# Reading a minibinder's interface with PatD

The target is the heterocyst frequency control protein PatD from Cyanobacteriota: MTFTATVDALHAYTQQLAQFQGDLGQADILQQAKELQRFFNQTLWPNINQLELSQNQPQWRSAITEMHRHMRLLAVEVNFIQSARQSRTYQQRLGQISHRLEQLQGFTQVLITLCAQ

The starting design is a 78-residue minibinder: MTEEERREKREKREKRIREARQLVVEEREGAIRMREVADGGGGEGDARGLRSAARSDEAYAITLKELIEEVEEEKAEL

Predicted starting complex, target first:
């Protein structure tokens, strides 16, 4: 995996996260989550997991570990929202998904910043 | 709905709950890593934002535990 391919994947993932969050509550959450999970598993993770930086490798490792954990959390939250029967419960779970997407964007920005160093 | 269909639905739900319980166990280590990312990332502005997110994530662990209990209670009543 190359450095350029990793940077490209990070920017593409950022755009997908922003679009998912922007369309939240208006589009098919399950479909969006599936597309994001596919990109993460097939494109992003192989690149970020294999990249070795000369500096800040511990921070890099911690950030990608958190991204992986947050993607698992997102999958659970998306599954749980599908069973919500009350509007209040649905809105609460939607807020959790939105928060999760914000956190993923934050970790992605950390990785992009580290790549620029 | 057939008995096989009910069993498969129950098994799928139990699998989702097991994954959620594992994520609860991992939340403390996750909060520590979030703070490490914040501290290693440089400027104080970045660090404050991520530390605030780490505190929010700890509160979410409590929320996730409550959500799991809610989902389990719904099935126990059937």
């Amino acid at each position: 995996m190359t450095f350029t391919a990793t940077v490209d994947a990070l920017h593409a993932y950022t755009q997908q996260l922003a679009q998912f969050q922007g369309d939240l509550g208006q589009a098919d959450i399950l479909q969006q989550a599936k597309e994001l999970q596919r990109f993460f598993n097939q494109t992003l993770w192989p690149n970020i997991n294999q990249l070795e930086l000369s500096q800040n490798q511990p921070q890099w490792r911690s950030a990608i570990t958190e991204m992986h954990r947050h993607m698992r959390l997102l999958a659970v939250e998306v599954n749980f929202i599908q069973s919500a029967r009350q509007s209040r419960t649905y809105q609460q779970r939607l807020g959790q998904i939105s928060h999760r997407l914000e956190q993923l964007q934050g970790f992605t920005q950390v990785l992009i910043t580290l790549c620029a160093q | 709905m057939t008995e096989e269909e009910r069993r498969e639905k129950r098994e799928k739900r139990e699998k989702r709950i097991r994954e959620a319980r594992q994520l609860v166990v991992e939340e403390r280590e996750g909060a520590i890593r979030m703070r490490e990312v914040a501290d290693g990332g440089g400027g104080e502005g970045d660090a404050r934002g991520l530390r605030s997110a780490a505190r929010s994530d700890e509160a979410y662990a409590i929320t996730l535990k409550e959500l799991i209990e809610e989902v389990e209670e719904e099935k126990a009543e059937l």

The binder lays two helices across a mostly helical site. PatD offers hydrophobic surface around L73, V76 and F80 on one side and F107 and V110 on the other, with charged E66, R69, R72 and R100 between them. Every structure and binding outcome here is a computational estimate, and none has been measured.

Mutations always refer to the binder. Each trial is compared with the parent sequence, the best design up to that point.

## Trial 1: D57N

Problem: Binder D57, in helix 2, forms salt bridges with target R69 and R100. Can a neutral amide of similar size stand in?

Solution: Predicted affinity decreases, and the parent sequence stays. The variant cannot be placed reliably on PatD, but since asparagine largely preserves shape, the lost charge is the likely cause.

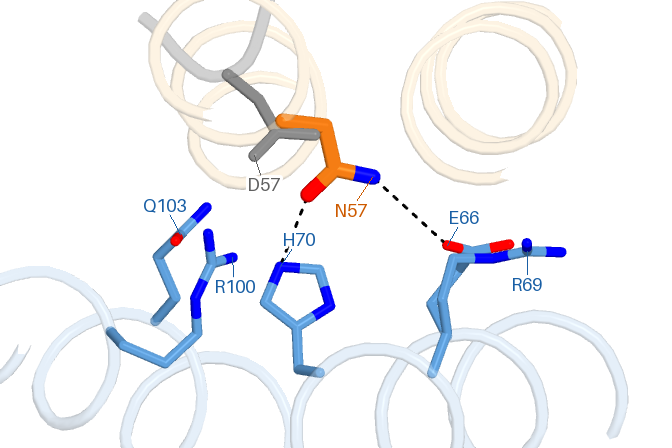
D57N is shown with the old side chain in gray, the new one in orange, and target E66, R69, H70, R100 and Q103 in blue. The close-ups each come from a single predicted structure, whose polar contacts are dashed; the text counts only contacts that most of the models share.

## Trial 2: G30V

Problem: Binder G30, in helix 1, only grazes target E66 and R69. What does a branched hydrophobic side chain do here?

Solution: It is expected to hurt and is dropped. No dependable pose emerges; valine may crowd these charged residues without offering them a hydrogen bond.

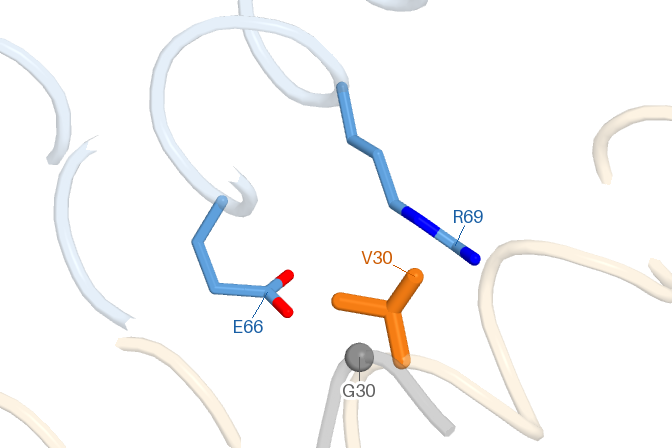
G30V is shown beside target E66 and R69.

## Trial 3: E27D

Problem: Binder E27, in helix 1, makes a salt bridge with target R69. Does length matter if the charge is kept?

Solution: The shorter acid comes out behind in the prediction, so E27 remains. Aspartate may reach the arginine less easily, and it favors helices less than glutamate does, but the uncertain pose confirms neither idea.

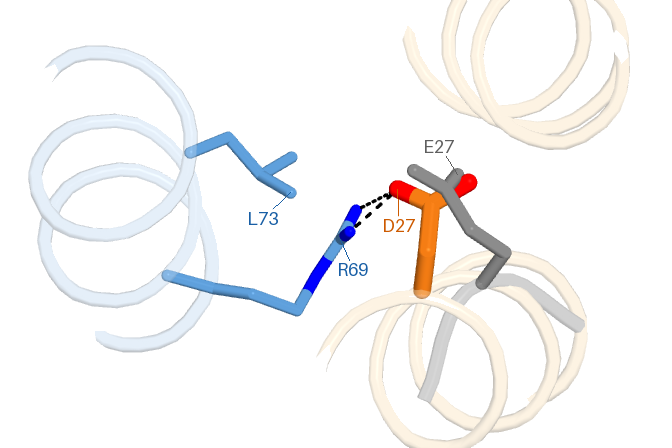
E27D is shown with target R69 and L73.

## Trial 4: L23D/G30W

Problem: In helix 1, binder L23 rests against target R72, L73 and V76, while G30 skims target E66 and R69. How do an acid and a large aromatic fare in their places?

Solution: Predicted affinity decreases sharply, and the pair is rejected. With no trustworthy pose, one can only infer that aspartate sacrifices hydrophobic contact, that tryptophan is too bulky, or both.

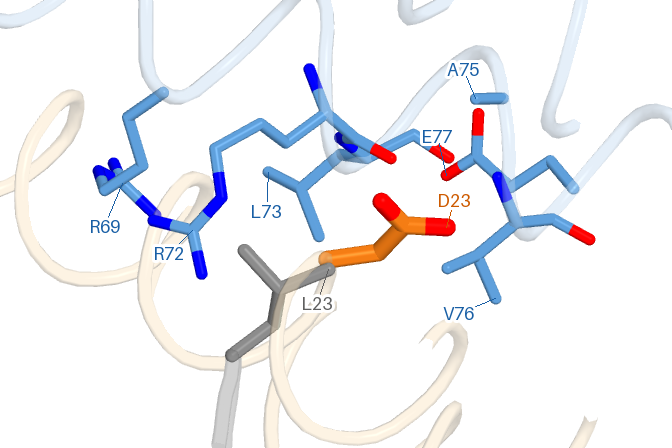
L23D, laid onto the parent sequence's pose, is shown with target R69, R72, L73 and V76.

## Trial 5: A53K

Problem: Binder A53, in helix 2, has only faint contact with target Q103. What follows from a long, positive side chain?

Solution: Lysine is expected to hurt, so alanine stays. The binder's placement is unresolved, leaving no contacts to explain the result, though space may be limited.

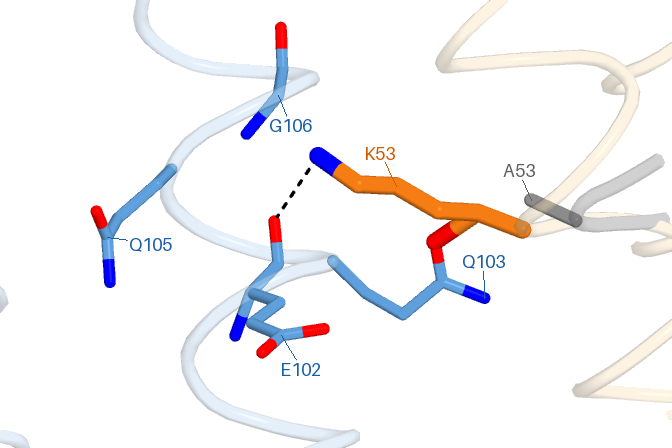
A53K is shown near target E102, Q103, Q105 and G106.

## Trial 6: E19Q/G40D

Problem: Binder E19, in helix 1, pairs with target R72 and lies against V76; binder G40, in the loop, brushes target Q59. What if one position loses a negative charge and the other gains one?

Solution: The pair comes out behind in the prediction and is set aside. Its pose is uncertain. A lost salt bridge or a less flexible loop could be responsible, and this trial cannot separate them.

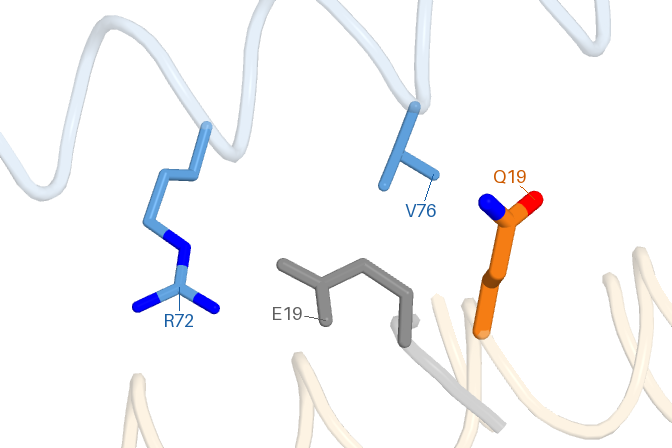
E19Q is shown with target R72 and V76.

## Trial 7: D46V

Problem: Binder D46, early in helix 2, has no consistent contact with PatD. Does a hydrophobic replacement make a difference?

Solution: Predicted affinity increases greatly, and D46V enters the parent sequence. Valine nestles against target Q59, V110, T113 and L114, a largely nonpolar patch that probably disfavors a carboxylate.

The pose also shifts. Binder E27 trades target R69 for R100, binder V37 and G40 gain contacts with target Q59, and binder E19 and L23 leave target V76. The benefit may therefore extend beyond the valine's own contacts.

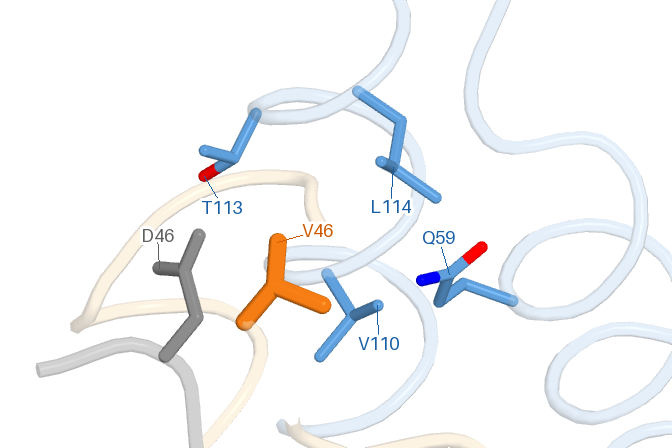
D46V is shown with target Q59, V110, T113 and L114, with the old binder laid onto the new pose.

## Trial 8: G49Y

Problem: Binder G49, one turn further along helix 2, scarcely reaches target V110. How does tyrosine fare here?

Solution: It comes out far ahead in the prediction and is carried forward. Y49 covers target G106, F107 and V110 and hydrogen-bonds to the backbone of target Q103. A substantial side chain probably fills space that glycine leaves empty.

Elsewhere, binder I17 meets target F80, E19 regains target V76, and E27 loses its bridge to target R100. Backbone hydrogen bonds to target Q59 also rearrange.

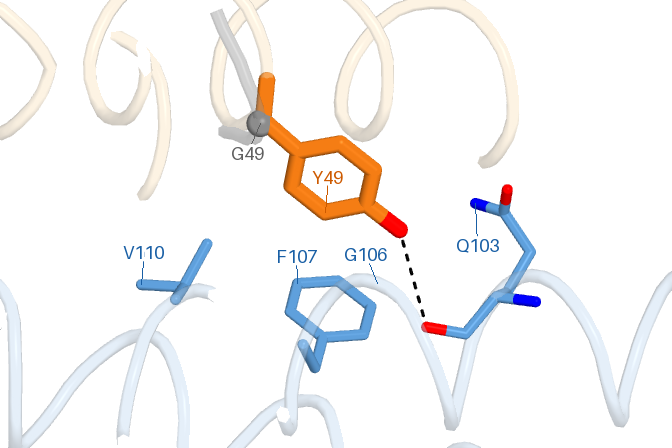
G49Y is shown with target Q103, G106, F107 and V110.

## Trial 9: R13I/R16H

Problem: In helix 1, binder R13 hydrogen-bonds to target S83, and R16 leans on target V76 and N79. What comes of replacing both arginines?

Solution: The pair is expected to help and joins the parent sequence. H16 keeps the packing and adds a hydrogen bond to target N79, while I13 only skirts target N79 and S83. The new bond may contribute, as may less positive charge facing an arginine-rich target, but neither mutation can be credited alone.

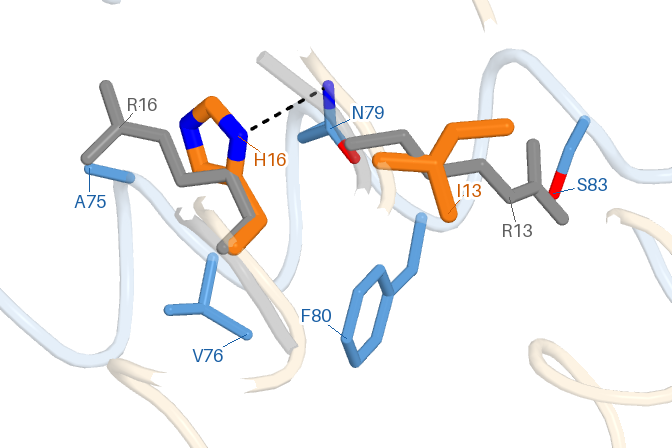
R13I/R16H is shown with target A75, V76, N79, F80 and S83.

## Trial 10: E74V

Problem: Binder E74, late in helix 2, touches and hydrogen-bonds to target S83 and forms a salt bridge with R93. What does valine change?

Solution: Predicted affinity holds about level, so E74 stays. Valine retains only slight contact with target S83. The polar interactions may be worth little because water competes for them.

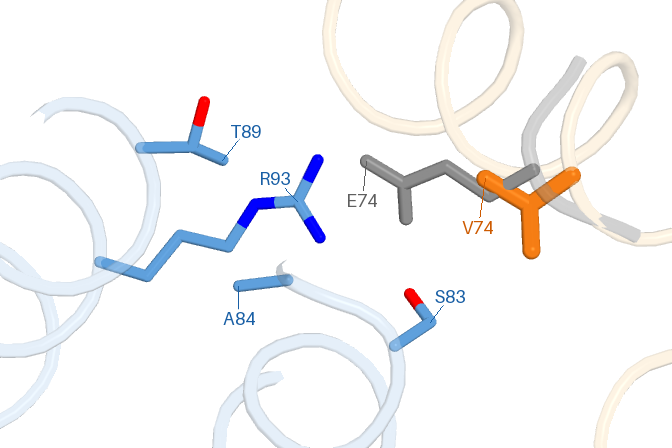
E74V is shown with target S83, A84, T89 and R93.

## Trial 11: D39I

Problem: Binder D39, in the loop, has marginal contact with target Q59. What happens when this aspartate becomes hydrophobic?

Solution: The prediction hardly moves, and the parent sequence stands. Isoleucine remains at the fringe of target Q59, and binder G42 loses a backbone hydrogen bond to target Q117. Unlike V46, I39 apparently finds no nonpolar surface to cover.

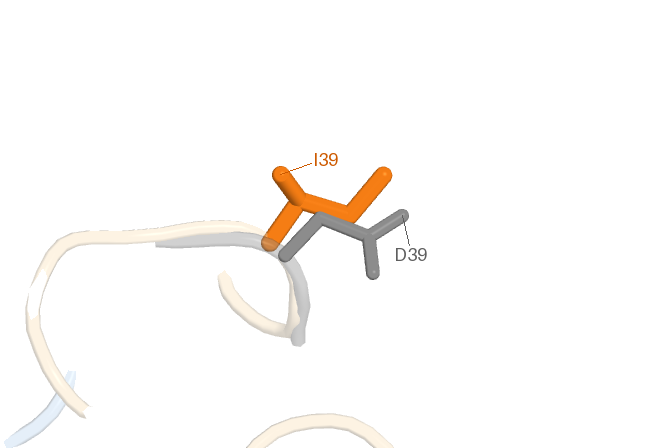
D39I is shown with no target residue near enough to be drawn.

## Trial 12: V37F/V71F

Problem: Binder V37, in helix 1, sits against target P58 and Q59, with a backbone hydrogen bond to the latter. Binder V71, in helix 2, contacts target F80. What if both grow into phenylalanine?

Solution: The pair is expected to hurt badly, and both valines stay. F37 contacts target S62 in place of its former partners, while F71 still meets target F80. Binder H16 switches from target V76 and N79 to F80 and S83, and binder I17 loses target F80. Extra bulk seems to disturb the wider fit, though either mutation could be responsible.

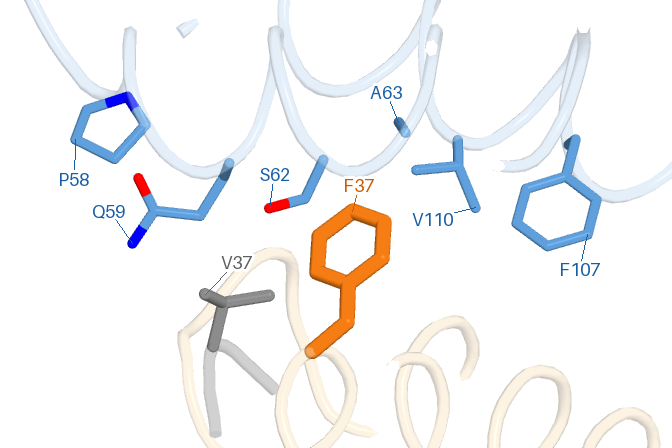
V37F is shown with target P58, Q59, S62, A63, F107 and V110.

## Trial 13: A38T

Problem: Binder A38 ends helix 1 with a backbone hydrogen bond to target Q59. How does threonine compare?

Solution: The two roughly tie in the prediction, and alanine is retained. T38 keeps only a glancing contact with target Q59, while binder R33 gains a salt bridge to target E66. The changes may offset each other.

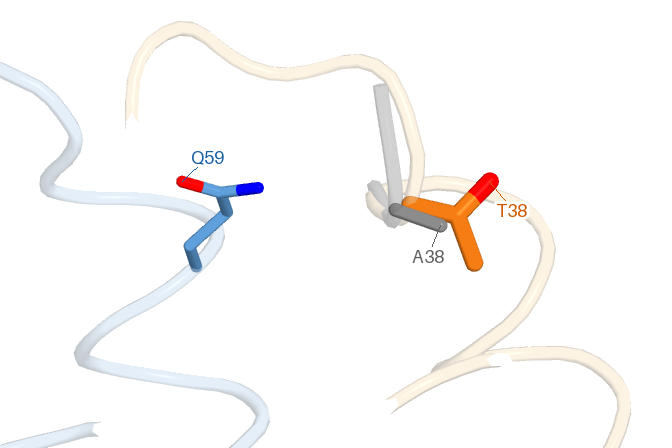
A38T is shown beside target Q59.

## Trial 14: Y49R

Problem: Binder Y49, in helix 2, covers target G106, F107 and V110 and hydrogen-bonds to the backbone and side chain of Q103. Can arginine take its place?

Solution: Predicted affinity is about the same, and tyrosine stays. R49 lies along target Q109 and V110; binder S56 loses a hydrogen bond to target Q103, and the binder's G42 backbone gains one to target N56. The advantage over glycine may thus come from a long side chain reaching the surface around target V110, with no strict need for a ring.

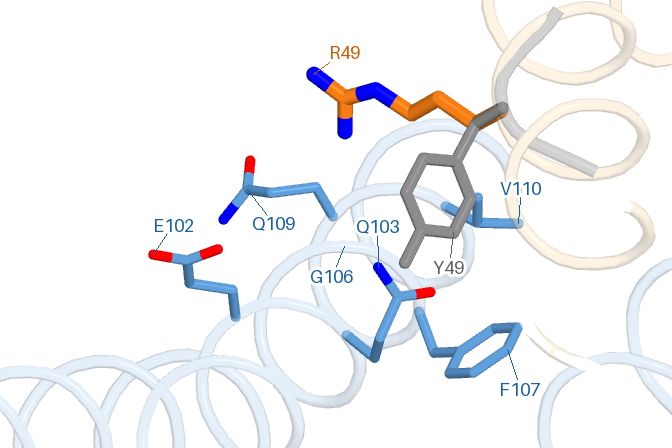
Y49R is shown with target Q103, G106, F107, Q109 and V110.

## Trial 15: E70H

Problem: Binder E70, in helix 2, forms a salt bridge with target R93. What is the effect of histidine?

Solution: Little change is expected, and E70 remains. H70 hardly engages target R93, while binder H16 gains contact with target F80. As with E74V, an individual bridge to this arginine seems dispensable.

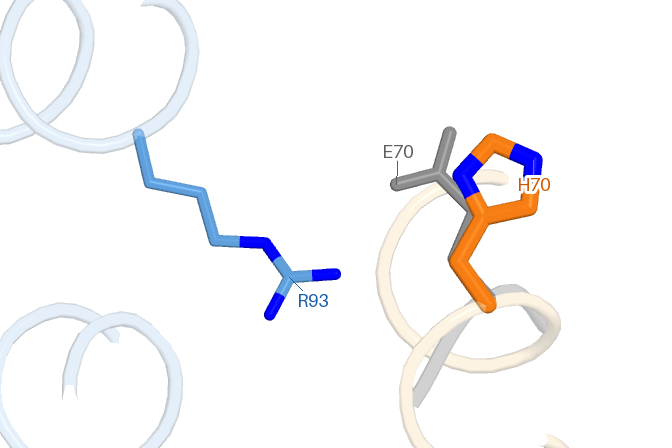
E70H is shown beside target R93.

## Trial 16: E19Q

Problem: Binder E19, in helix 1, bridges to target R72 and rests on V76. What does glutamine do without G40D alongside?

Solution: It comes out about even in the prediction and is not adopted. Q19 loses the bridge and only brushes target V76. This casts suspicion on G40D in trial 6, although the parent sequence and pose differ between the trials.

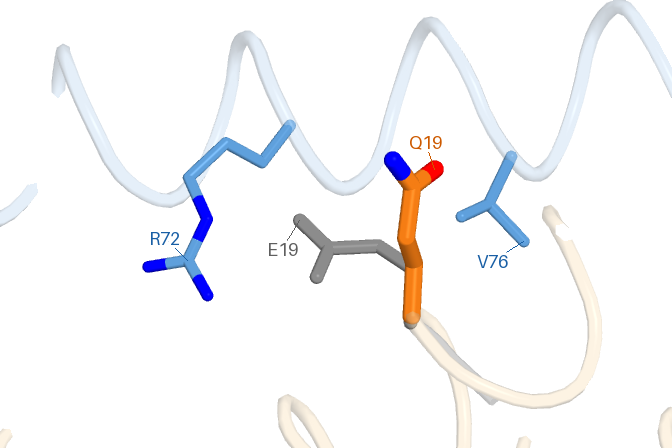
E19Q is shown near target R72 and V76.

## Trial 17: G30S

Problem: Binder G30, in helix 1, now just skims target E66. How does a small polar side chain fare?

Solution: Predicted affinity is essentially unchanged, so glycine stays. Serine hydrogen-bonds to target E66 and R69 and nestles against the latter, perhaps only repaying the cost of displacing water. Its size and polarity may suit this spot better than valine or tryptophan, though those trials use an earlier parent sequence.

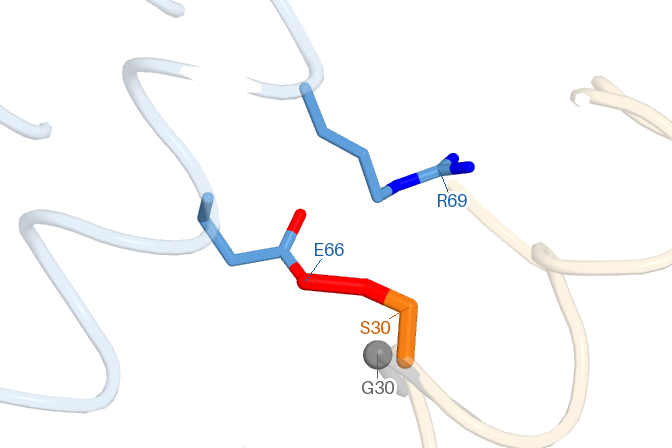
G30S is shown with target E66 and R69.

## The resulting design

The best design in the series is R13I/R16H/D46V/G49Y, far ahead of the start in the prediction: MTEEERREKREKIEKHIREARQLVVEEREGAIRMREVADGGGGEGVARYLRSAARSDEAYAITLKELIEEVEEEKAEL

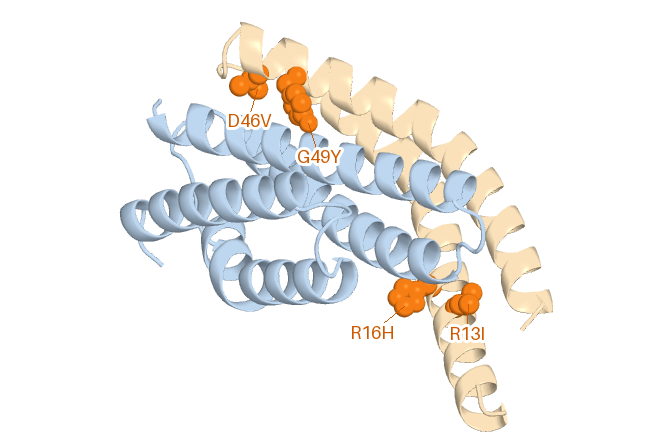
The whole final complex is shown with PatD in pale blue, the binder in pale orange, and side chains that differ from the start as orange spheres.

## What PatD wants from a binder

The predictions most strongly favor covering the surface around target V110. Binder position 46 prefers hydrophobic valine to aspartate, and position 49 benefits from a long side chain, with tyrosine and arginine comparable. Binder M34 and A53 add contact with neighboring target F107.

At the other end, binder I17, A20, L23, Y60, L67 and V71 supply nonpolar contact around target L73, V76 and F80, and the I13/H16 pair is favored over the arginines. Near the binder's loop, backbone hydrogen bonds engage target N56, Q59 and Q117.

Charged positions depend on context. Binder E27 and D57 are favored in the starting pose, although their salt bridges are absent from the final model. In the final design, E19, E70 and E74 can each lose their charge at little predicted cost.

The predictions favor keeping binder positions 30 and 53 small, and they argue against L23D/G30W, E19Q/G40D and V37F/V71F as pairs. Added bulk appears most useful where it reaches uncovered nonpolar surface, and risky where the binder already fits closely.